# An antibody Fv meets head decoration protein D

Let's begin with our starting design, an antibody Fv whose heavy and light chains sit mostly against loops of its target, head decoration protein D.

Here is the target: MKTEFSVLNISAGSEPLPTMTGHIAAGQGQLAARTPLMLGADASAGKLVKWDGTAGTAVTMTVGAVDATTAKTAPVHKSGCINAAAVAWPETVLTMEAKRAGFLGSPISIEEVK

And here is the starting design: VH: QVQLQESGPGLVKPSETLSLTCTVSGFSLGYYNIHWVRQAPGKGLEWLGVIFRRGKTAYNTPFTSRLTISVDTSKNQFSLKLSSVTAADTAVYYCARQYHPGFDHWGQGTLVTVSS VL: EIVLTQSPDFQSVTPKEKVTITCRASQSVGRNLHWYQQKPDQSPKLLIKHASTLESGIPSRFSGSGSGTDFTLTINSLEAEDAATYYCQQSANLPLTFGQGTKLEIK

Co-folded model of the target and the binder:
């Protein structure tokens, strides 16, 4: 299989992927491009934090890399069908079922590009 | 204060549809997933399904043909309908809220008995 | 479907002793494993979330550990009020599943 990155490598659909401004909580560290994010709790309420792998709780992902050691505003994906291969999944999220399930509560869907 | 409260008939005849309502207060529906879990008398917890924020649903495999979970956001109410019930569907039925990991608030539960 | 198997099914325990309950998953759930306490005629109550994070209001004698497939709930110094049934639950994959439960009774 060719490993070359193409214009559709991030998208699993035919349409451009819309973005919006995300408000990322402090203490998230270095976030790679397309790191899944969830809603923060407690001190992080109203902000985005790294997704913990819980089914149905991922809401978006970073567009590019973000240094969220301190609180940041940054582009995040608003919606769309995203290529699972382009996402920086947590190490413990291994199956396509778990990857899709993460985003079932969001306007983002996850699929493999063939 | 977060509250969830199940209500519905306590007795349902075999082959009929069990219909329950979960009325919620103290939180915004747009941020939380709502799960249904049941517990047969003397048995463990069985996950039935979920309605995610934004309205998508997922059901446990044995229930995919019989179970419908829905929401009426104007009334802060979630509904469960389970068709074609048998005695095996006798259980306490719970609704539960999920924000992040785990189900942090549960209703008190309502017993449904399926009997002729 | 991910099966969670708890051990033991039942344990009779002396107050002040340390109690250990295990939960084994049929495949890795990472840290997406949660523990609930259920007392007779009550709803389940979340104790431990994300394998080891204590829920607000839960006494510090409760702790959780593990990742992947093997998880442990520990009650460090059992109190009489801890007599209950304990369930593990995974949220890594649909369908969500619970362990069969572990009933603790006081000797």
């Amino acid at each position: 299989m060719k490993t070359e990155f193409s214009v559709l490598n991030i998208s699993a659909g035919s349409e451009p992927l819309p973005t919006m401004t995300g408000h990322i909580a402090a203490g998230q560290g270095q976030l790679a491009a397309r790191t899944p994010l969830m809603l923060g709790a407690d001190a992080s309420a109203g902000k985005l934090v790294k997704w913990d792998g819980t089914a149905g709780t991922a809401v978006t992902m970073t567009v590019g890399a973000v240094d969220a050691t301190t609180a940041k505003t940054a582009p995040v994906h608003k919606s769309g069908c995203i290529n699972a291969a382009a996402v920086a999944w947590p190490e413990t999220v291994l199956t396509m079922e778990a990857k899709r399930a993460g985003f079932l509560g969001s306007p983002i869907s996850i699929e493999e590009v063939k | 204060q977060v509250q969830l409260q199940e209500s519905g008939p306590g007795l349902v005849k075999p082959s009929e549809t069990l219909s329950l309502t979960c009325t919620v207060s103290g939180f915004s529906l747009g941020y939380y997933n709502i799960h249904w879990v049941r517990q047969a008398p003397g048995k463990g917890l069985e996950w039935l399904g979920v309605i995610f924020r934004r309205g998508k649903t997922a059901y446990n495999t044995p229930f995919t043909s019989r179970l419908t979970i829905s929401v009426d956001t104007s009334k802060n109410q979630f509904s469960l309908k389970l068709s074609s019930v048998t005695a095996a569907d006798t259980a306490v039925y719970y609704c539960a809220r999920q924000y992040h990991p785990g189900f942090d608030h549960w209703g008190q539960g309502t017993l449904v008995t399926v009997s002729s | 479907e991910i099966v969670l198997t708890q051990s033991p099914d039942f344990q009779s325990v002396t107050p002040k002793e340390k109690v250990t309950i295990t939960c084994r998953a049929s495949q890795s759930v990472g840290r997406n494993l949660h523990w609930y306490q259920q007392k007779p005629d009550q709803s389940p109550k979340l104790l431990i979330k994300h394998a080891s994070t204590l829920e607000s209001g839960i006494p510090s004698r409760f702790s959780g550990s593990g990742s992947g497939t093997d998880f442990t709930l520990t009650i460090n110094s059992l109190e009489a009020e801890d007599a209950a049934t304990y369930y593990c639950q995974q949220s890594a994959n649909l369908p969500l599943t619970f362990g069969q439960g572990t009933k603790l009774e006081i000797k």

Numbering runs sequentially along each chain, and I call the antibody's residues heavy or light. Heavy CDR3 covers target M38 to A41, while heavy CDR2 lies along target L104 to P107. Light CDR1 meets target D52 to T54, and light CDR3 reaches target A55 and A101.

Every structure and outcome here is computed, and none is measured. Each round modifies the running best, and substitutions carry forward only when predicted binding improves.

## Round 1: heavy Y to A at position 99, H to A at 100

Heavy Y99 and H100 lie against target G40 and A41, hydrogen-bonding to the backbone of G40 and L39 respectively. If you make both alanine, predicted binding goes down. Only heavy A100's contact with target M38 remains, so the lost bonds and packing probably explain the drop.

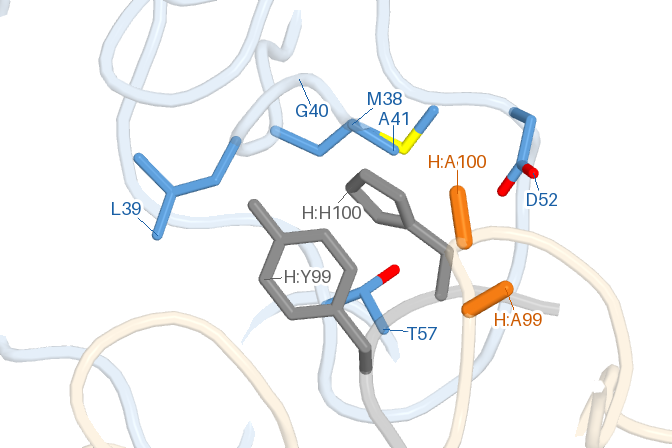
Heavy Y99 and H100 (old, gray) become alanines (new, orange) beside target M38 to A41 (blue). These views use one predicted model apiece and draw its polar contacts as dashes; the text follows the consensus of the predictions, so the two can differ.

## Round 2: heavy R to Q at position 53, Q to S at 98, H to T at 100; light L to V at 94

Heavy R53 and Q98 only graze the target, whereas heavy H100 grips target M38 to A41 and light L94 rests on target A55 and A101. This variant's predicted affinity is far lower than the running best's. No reliable bound structure emerges, so we can't trace the cause.

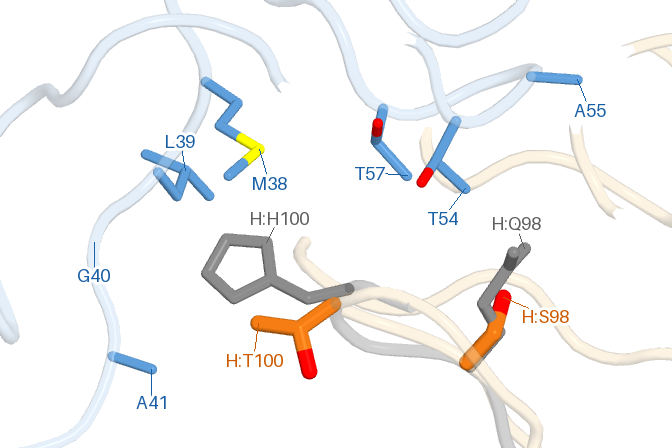
Heavy H100 to T and Q98 to S, overlaid on the earlier pose, near target M38 to A41 and T54.

## Round 3: heavy K to N at position 56, H to R at 100; light N to L at 93, L to F at 94

Heavy K56 skims target L104, and light N93 skims the target helix. Heavy H100 and light L94 sit as just described. Together, these CDR substitutions strengthen predicted binding, giving us a new running best.

Heavy N56 hydrogen-bonds to target L104's backbone, light L93 lies on target E97 and A98, and light F94 spans target A55, G56, A101 and L104. Heavy R100 keeps only target A41, and light N32 loses its bond to target D52. The new bond and broader nonpolar coverage plausibly outweigh those losses.

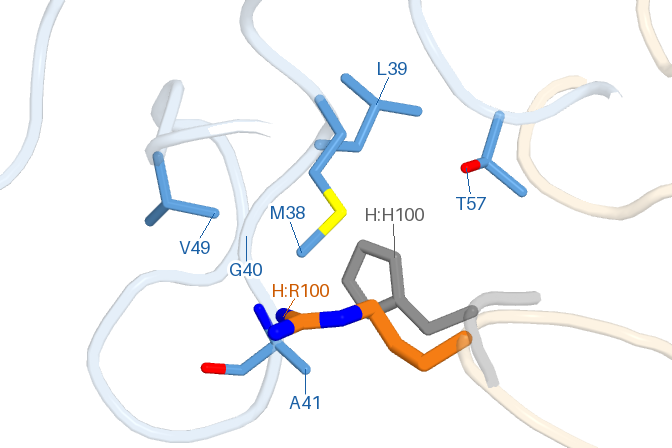
Heavy H100 becomes R beside target M38 to A41.

## Round 4: heavy Y to L at position 31, R to L at 100

Heavy Y31, in CDR1, leans on target L39, and heavy R100 on target A41. The double leucine variant is predicted to bind about as well as the running best. Heavy L31 draws back while heavy L100 covers target M38 and A41, perhaps an even trade.

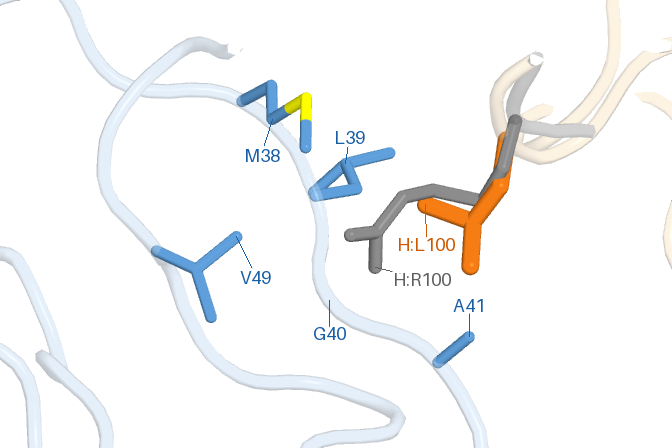
Heavy R100 becomes L beside target M38 and A41.

## Round 5: heavy F to E at position 52, R to L at 100

Heavy F52 lays its ring over target G56, L104 and G105, and heavy R100 meets target A41. If you make these substitutions, predicted binding falls steeply, leaving no trustworthy pose. Since heavy L100 is tolerated in round 4, suspicion falls on glutamate, whose charge would be costly to bury against glycine and leucine.

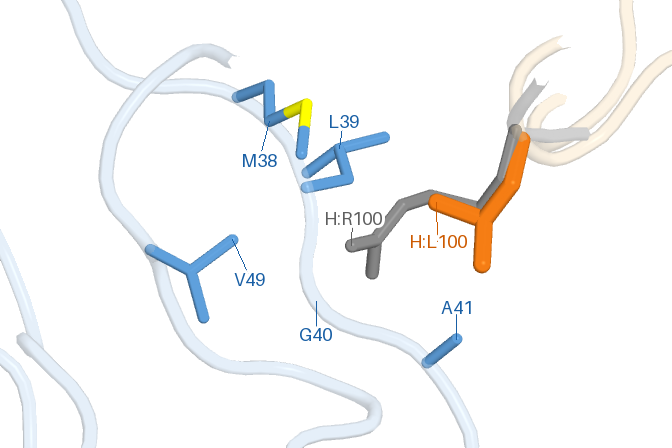
Heavy R100 to L, overlaid on the earlier pose, near target M38 to A41.

## Round 6: heavy Y to N at position 99; light F to M at 94

Heavy Y99 holds target G40 and A41, and light F94 bridges from target A55 to L104. Seemingly, predicted affinity is about the same. Heavy N99 and R100 loosen from target A41, but light M94 still reaches target A55 and L104. Flexible methionine may stand in for the ring, though the contacts don't explain why the losses cost so little.

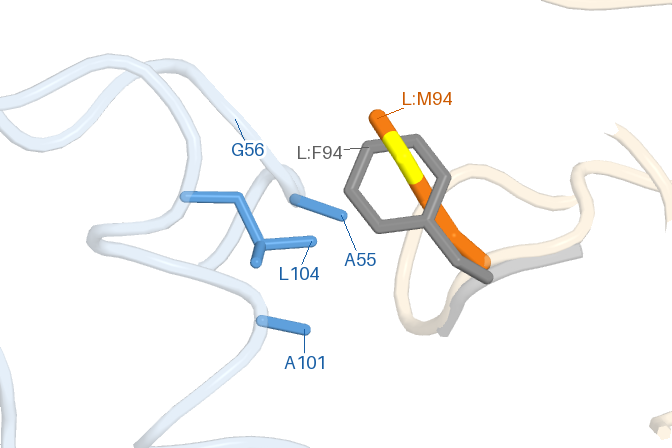
Light F94 becomes M near target A55 and L104.

## Round 7: heavy R to Y at position 53; light F to P at 94

Heavy R53 now rests on target L39 and V59, while light F94 forms that same bridge. This pair of substitutions greatly weakens predicted binding.

Heavy Y53 keeps arginine's contacts, but light P94 reaches only target A55. Heavy N33 loses its hydrogen bond to target G56, and heavy F52 leaves target L104 and G105. Short, rigid proline may unsettle the patch both chains share.

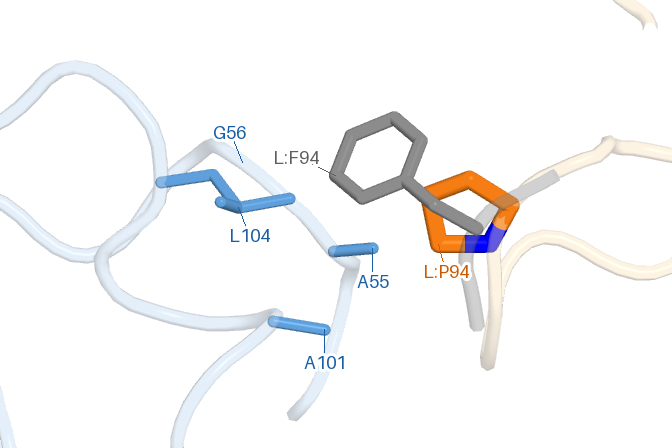
Light F94 becomes P near target A55, G56, A101 and L104.

## Round 8: heavy R to S at position 54; light N to S at 32

Heavy R54 lies along target G105 to P107, and light N32 hydrogen-bonds to target G53 and T54. The double serine variant is modelled as a roughly equal binder. Heavy S54 bonds to target G105's backbone and light S32 to target G53's, which may offset the lost packing.

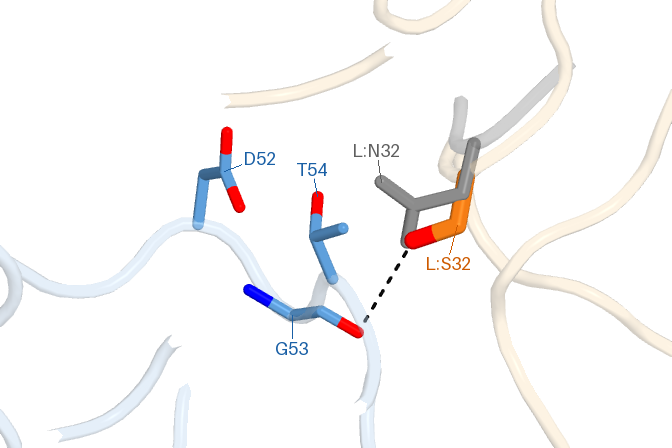
Light N32 becomes S beside target D52 to T54.

## Round 9: light A to E at position 92, F to I at 94

Light A92 brushes target G53, A55, A98 and A101, beside light F94's bridge. If you substitute both, predicted binding drops sharply. Light E92 meets target A98, while light I94 retains only target A55. Isoleucine probably lacks the reach, though the new charge may hurt too.

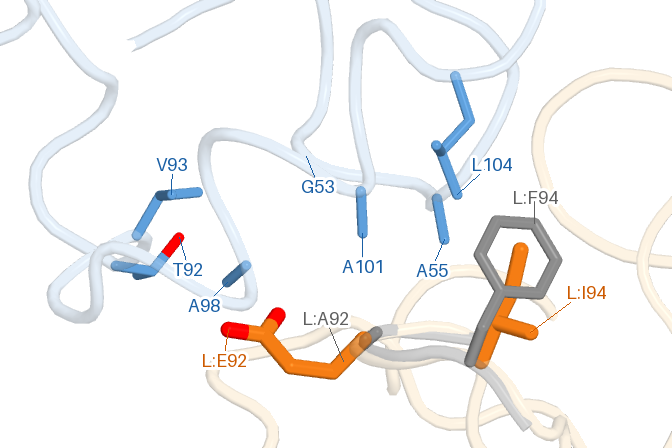
Light A92 becomes E and F94 becomes I near target A55, A98 and L104.

## Round 10: heavy Y to Q at position 99, P to A at 101

Heavy Y99 bonds to target G40's backbone, while heavy P101 hardly reaches target D52 and T54. This variant's predicted affinity is higher, so it becomes the running best.

Heavy Q99 keeps tyrosine's contacts, heavy A101 stays peripheral, and heavy R100 slips off target A41. The contacts don't explain the gain; perhaps removing proline lets the loop relax.

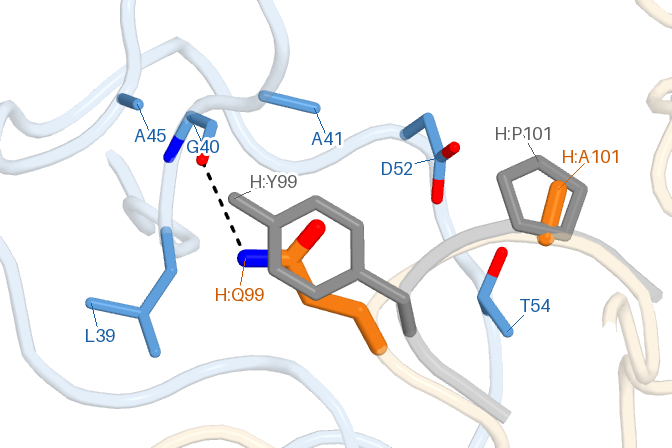
Heavy Y99 becomes Q and P101 becomes A near target G40, A41 and D52.

## Round 11: light A to E at position 92, L to M at 96

Light A92 still skims target A55 and the helix, and light L96 has no lasting target contact. These CDR3 substitutions weaken predicted binding. Both new side chains merely graze the target, and heavy R53 loses target L39. Glutamate's second appearance in a weaker variant suggests, without proving, that its charge fits poorly.

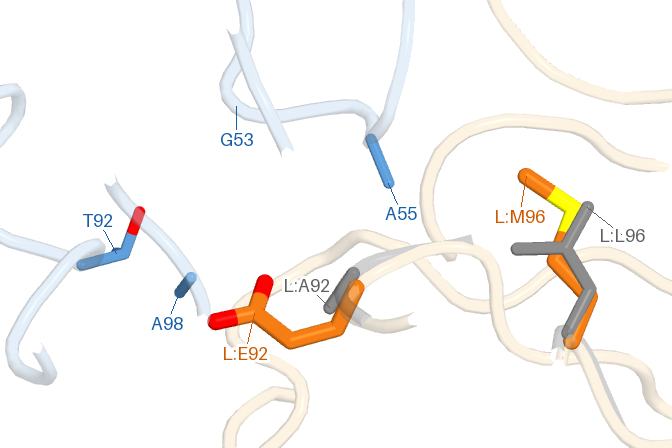
Light A92 becomes E and L96 becomes M near target A55, T92 and A98.

## Round 12: heavy Y to M at position 31; light A to T at 92

Heavy Y31 now only brushes target L39, much as light A92 brushes target G53. As a variant of the running best, this is predicted to be about equally effective. Heavy M31 settles against target L39 and light T92 stays marginal, so both sites seem to accept some uncharged replacements.

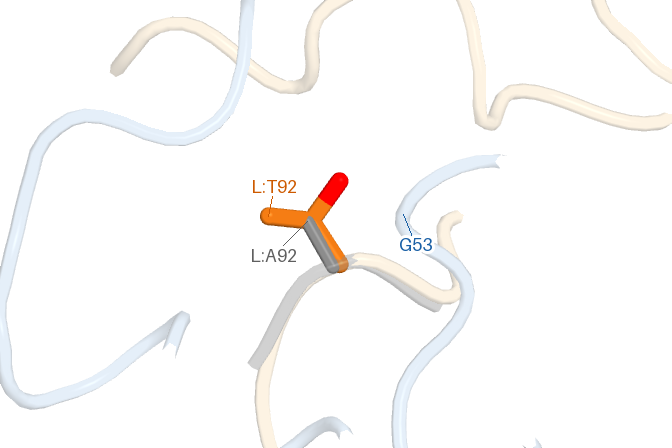
Light A92 becomes T near target G53.

## Round 13: heavy Y to G at position 31; light L to F at 93

Heavy Y31 grazes target L39, and light L93 lies on target E97 and A98. If you make this pair, predicted binding goes down. The contacts stay alike and offer no explanation. Glycine might loosen its loop, or phenylalanine might fit the helix less comfortably.

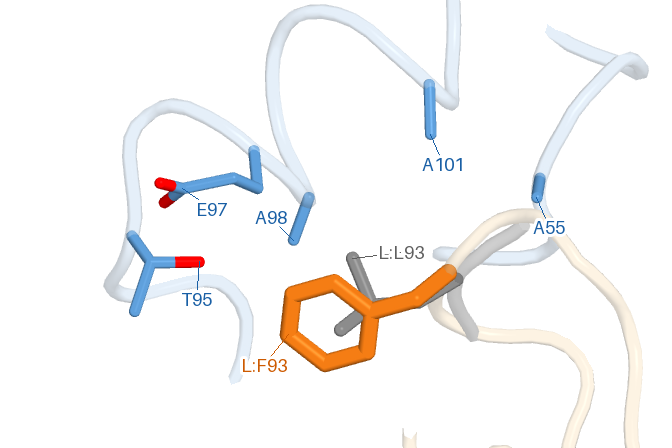
Light L93 becomes F beside target E97 and A98.

## Round 14: heavy Y to L at position 31, F to K at 52

Heavy Y31 borders target L39, while heavy F52 covers target G56, L104 and G105. The variant's computed affinity is far lower.

Heavy K52 hydrogen-bonds to the backbone of target G56 and L104 but packs against G56 alone. Heavy R54 loses target S106 and P107, and heavy L31, tolerated earlier, sits clear. Apparently, hydrogen bonds from a charged side chain can't replace the ring's packing.

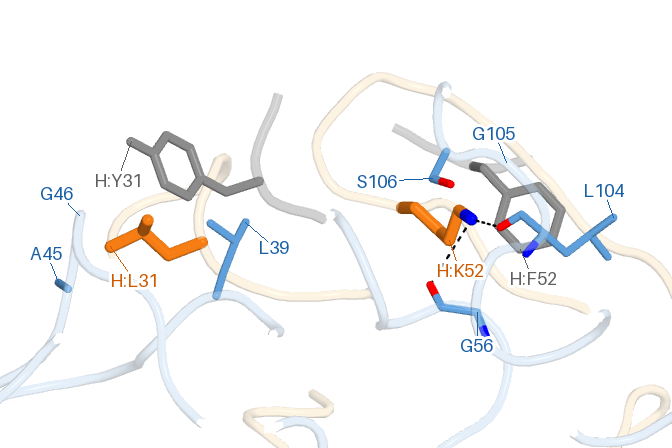
Heavy F52 becomes K and Y31 becomes L near target L39, G56 and L104.

## Round 15: heavy R to T at position 100; light G to Y at 30, S to I at 91, F to M at 94

Heavy R100 now contacts target M38, and light G30 skims target T92. Light S91 bonds backbone to backbone with target A55, which light F94 also covers. These CDR substitutions severely weaken predicted binding, and no dependable pose results. Added bulk at light 91 might disrupt that close approach, but we can't separate the effects.

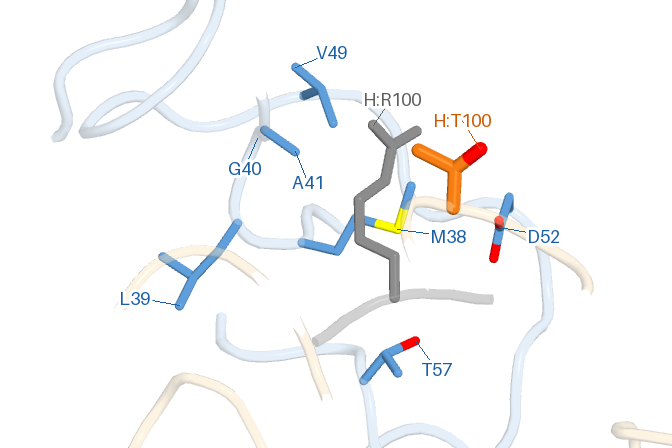
Heavy R100 becomes T near target M38 to A41.

## Round 16: heavy Q to R at position 99; light L to N at 93, F to L at 94, L to W at 96

Heavy Q99 holds target G40 and A41, light L93 and F94 cover the target helix, and light L96 stands clear. This variant is predicted to be a much weaker binder, with no convincing placement. Undoing round 3's light substitutions probably costs packing, and arginine or tryptophan may add crowding.

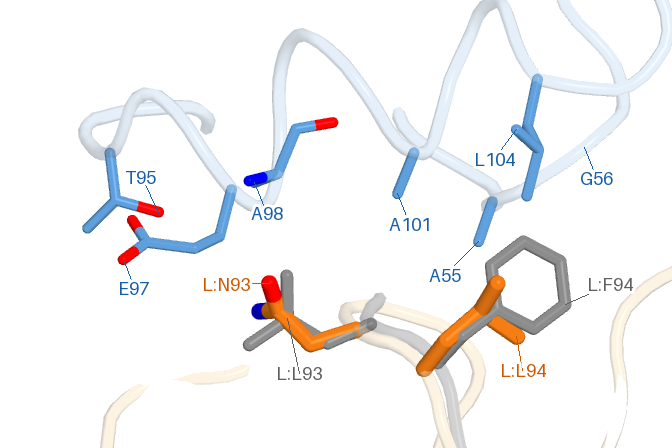
Light L93 to N and F94 to L, overlaid on the earlier pose, near target A55, E97 and L104.

## Round 17: heavy R to L at position 53; light N to L at 32

Heavy R53 leans on target L39, and light N32 hydrogen-bonds to target G53 and T54. If you make both leucine, predicted binding goes up, and we have a new running best.

Light L32 lies across target D52, G53 and T54. Heavy L53 only brushes target L39 and V59, while heavy R100 gains target G40 and A41. Snug packing may be worth more here than hydrogen bonds that compete with water, though either substitution could be responsible.

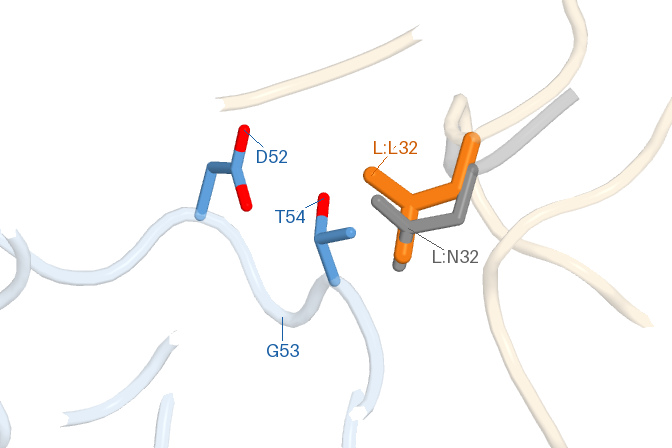
Light N32 becomes L beside target D52, G53 and T54.

## Round 18: heavy Q to N at position 99, A to Y at 101

Heavy Q99 rests on target A41, and heavy A101 skims target D52 and T54. Compared with the running best, predicted affinity is lower.

Heavy N99 scarcely reaches target A41 and D42, and heavy Y101 gains nothing. Heavy Y31 also loses its packing against target L39, as does heavy R100 against target G40. Shorter reach and added bulk may shift the loop.

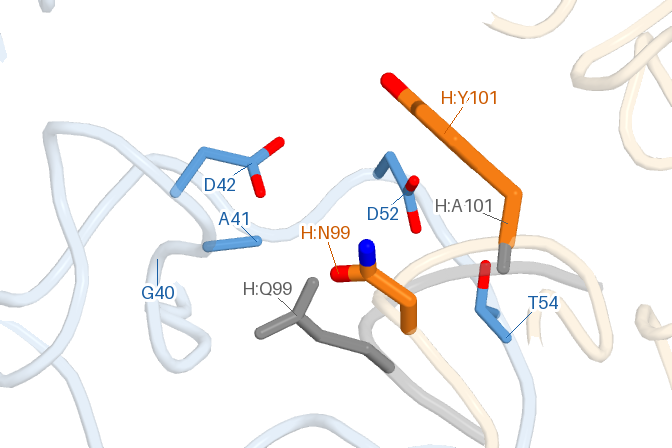
Heavy Q99 becomes N and A101 becomes Y near target A41, D52 and T54.

## The substitutions taken together

Our overall best comes from round 17 and is predicted to bind far better than the start. It carries heavy L53, N56, Q99, R100 and A101, with light L32, L93 and F94.

Here is its sequence: VH: QVQLQESGPGLVKPSETLSLTCTVSGFSLGYYNIHWVRQAPGKGLEWLGVIFLRGNTAYNTPFTSRLTISVDTSKNQFSLKLSSVTAADTAVYYCARQQRAGFDHWGQGTLVTVSS VL: EIVLTQSPDFQSVTPKEKVTITCRASQSVGRLLHWYQQKPDQSPKLLIKHASTLESGIPSRFSGSGSGTDFTLTINSLEAEDAATYYCQQSALFPLTFGQGTKLEIK

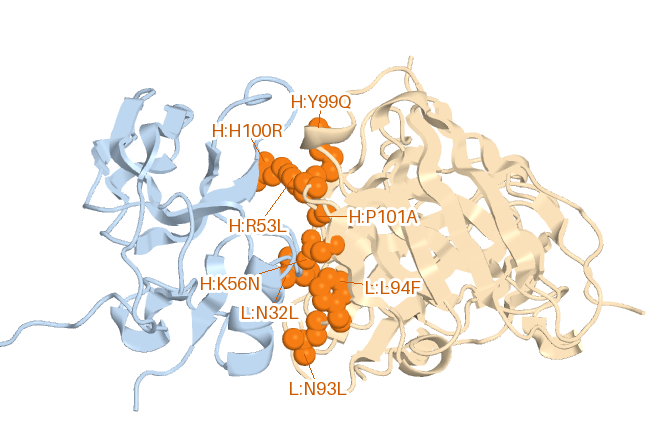
The whole final complex shows the target in pale blue, the binder in pale orange and the substituted side chains as orange spheres.

So what does this target want? The predictions favor large nonpolar side chains over target A55, G56, L104 and G105: phenylalanine at heavy 52, and phenylalanine or possibly methionine at light 94. Alongside, they favor leucine at light 93 against the helix and at light 32 across target D52 to T54, with long side chains at heavy 99 and 100 reaching the target's M38 to A41 stretch.

The favored hydrogen bonds mostly go to target backbone: heavy N33 to G56, heavy R54 to S106, heavy N56 to L104, and light S91 to A55.

The predictions argue against charge at heavy 52, glutamate at light 92, and proline or beta-branched residues at light 94. Because substitutions always come in groups here, each preference remains an inference.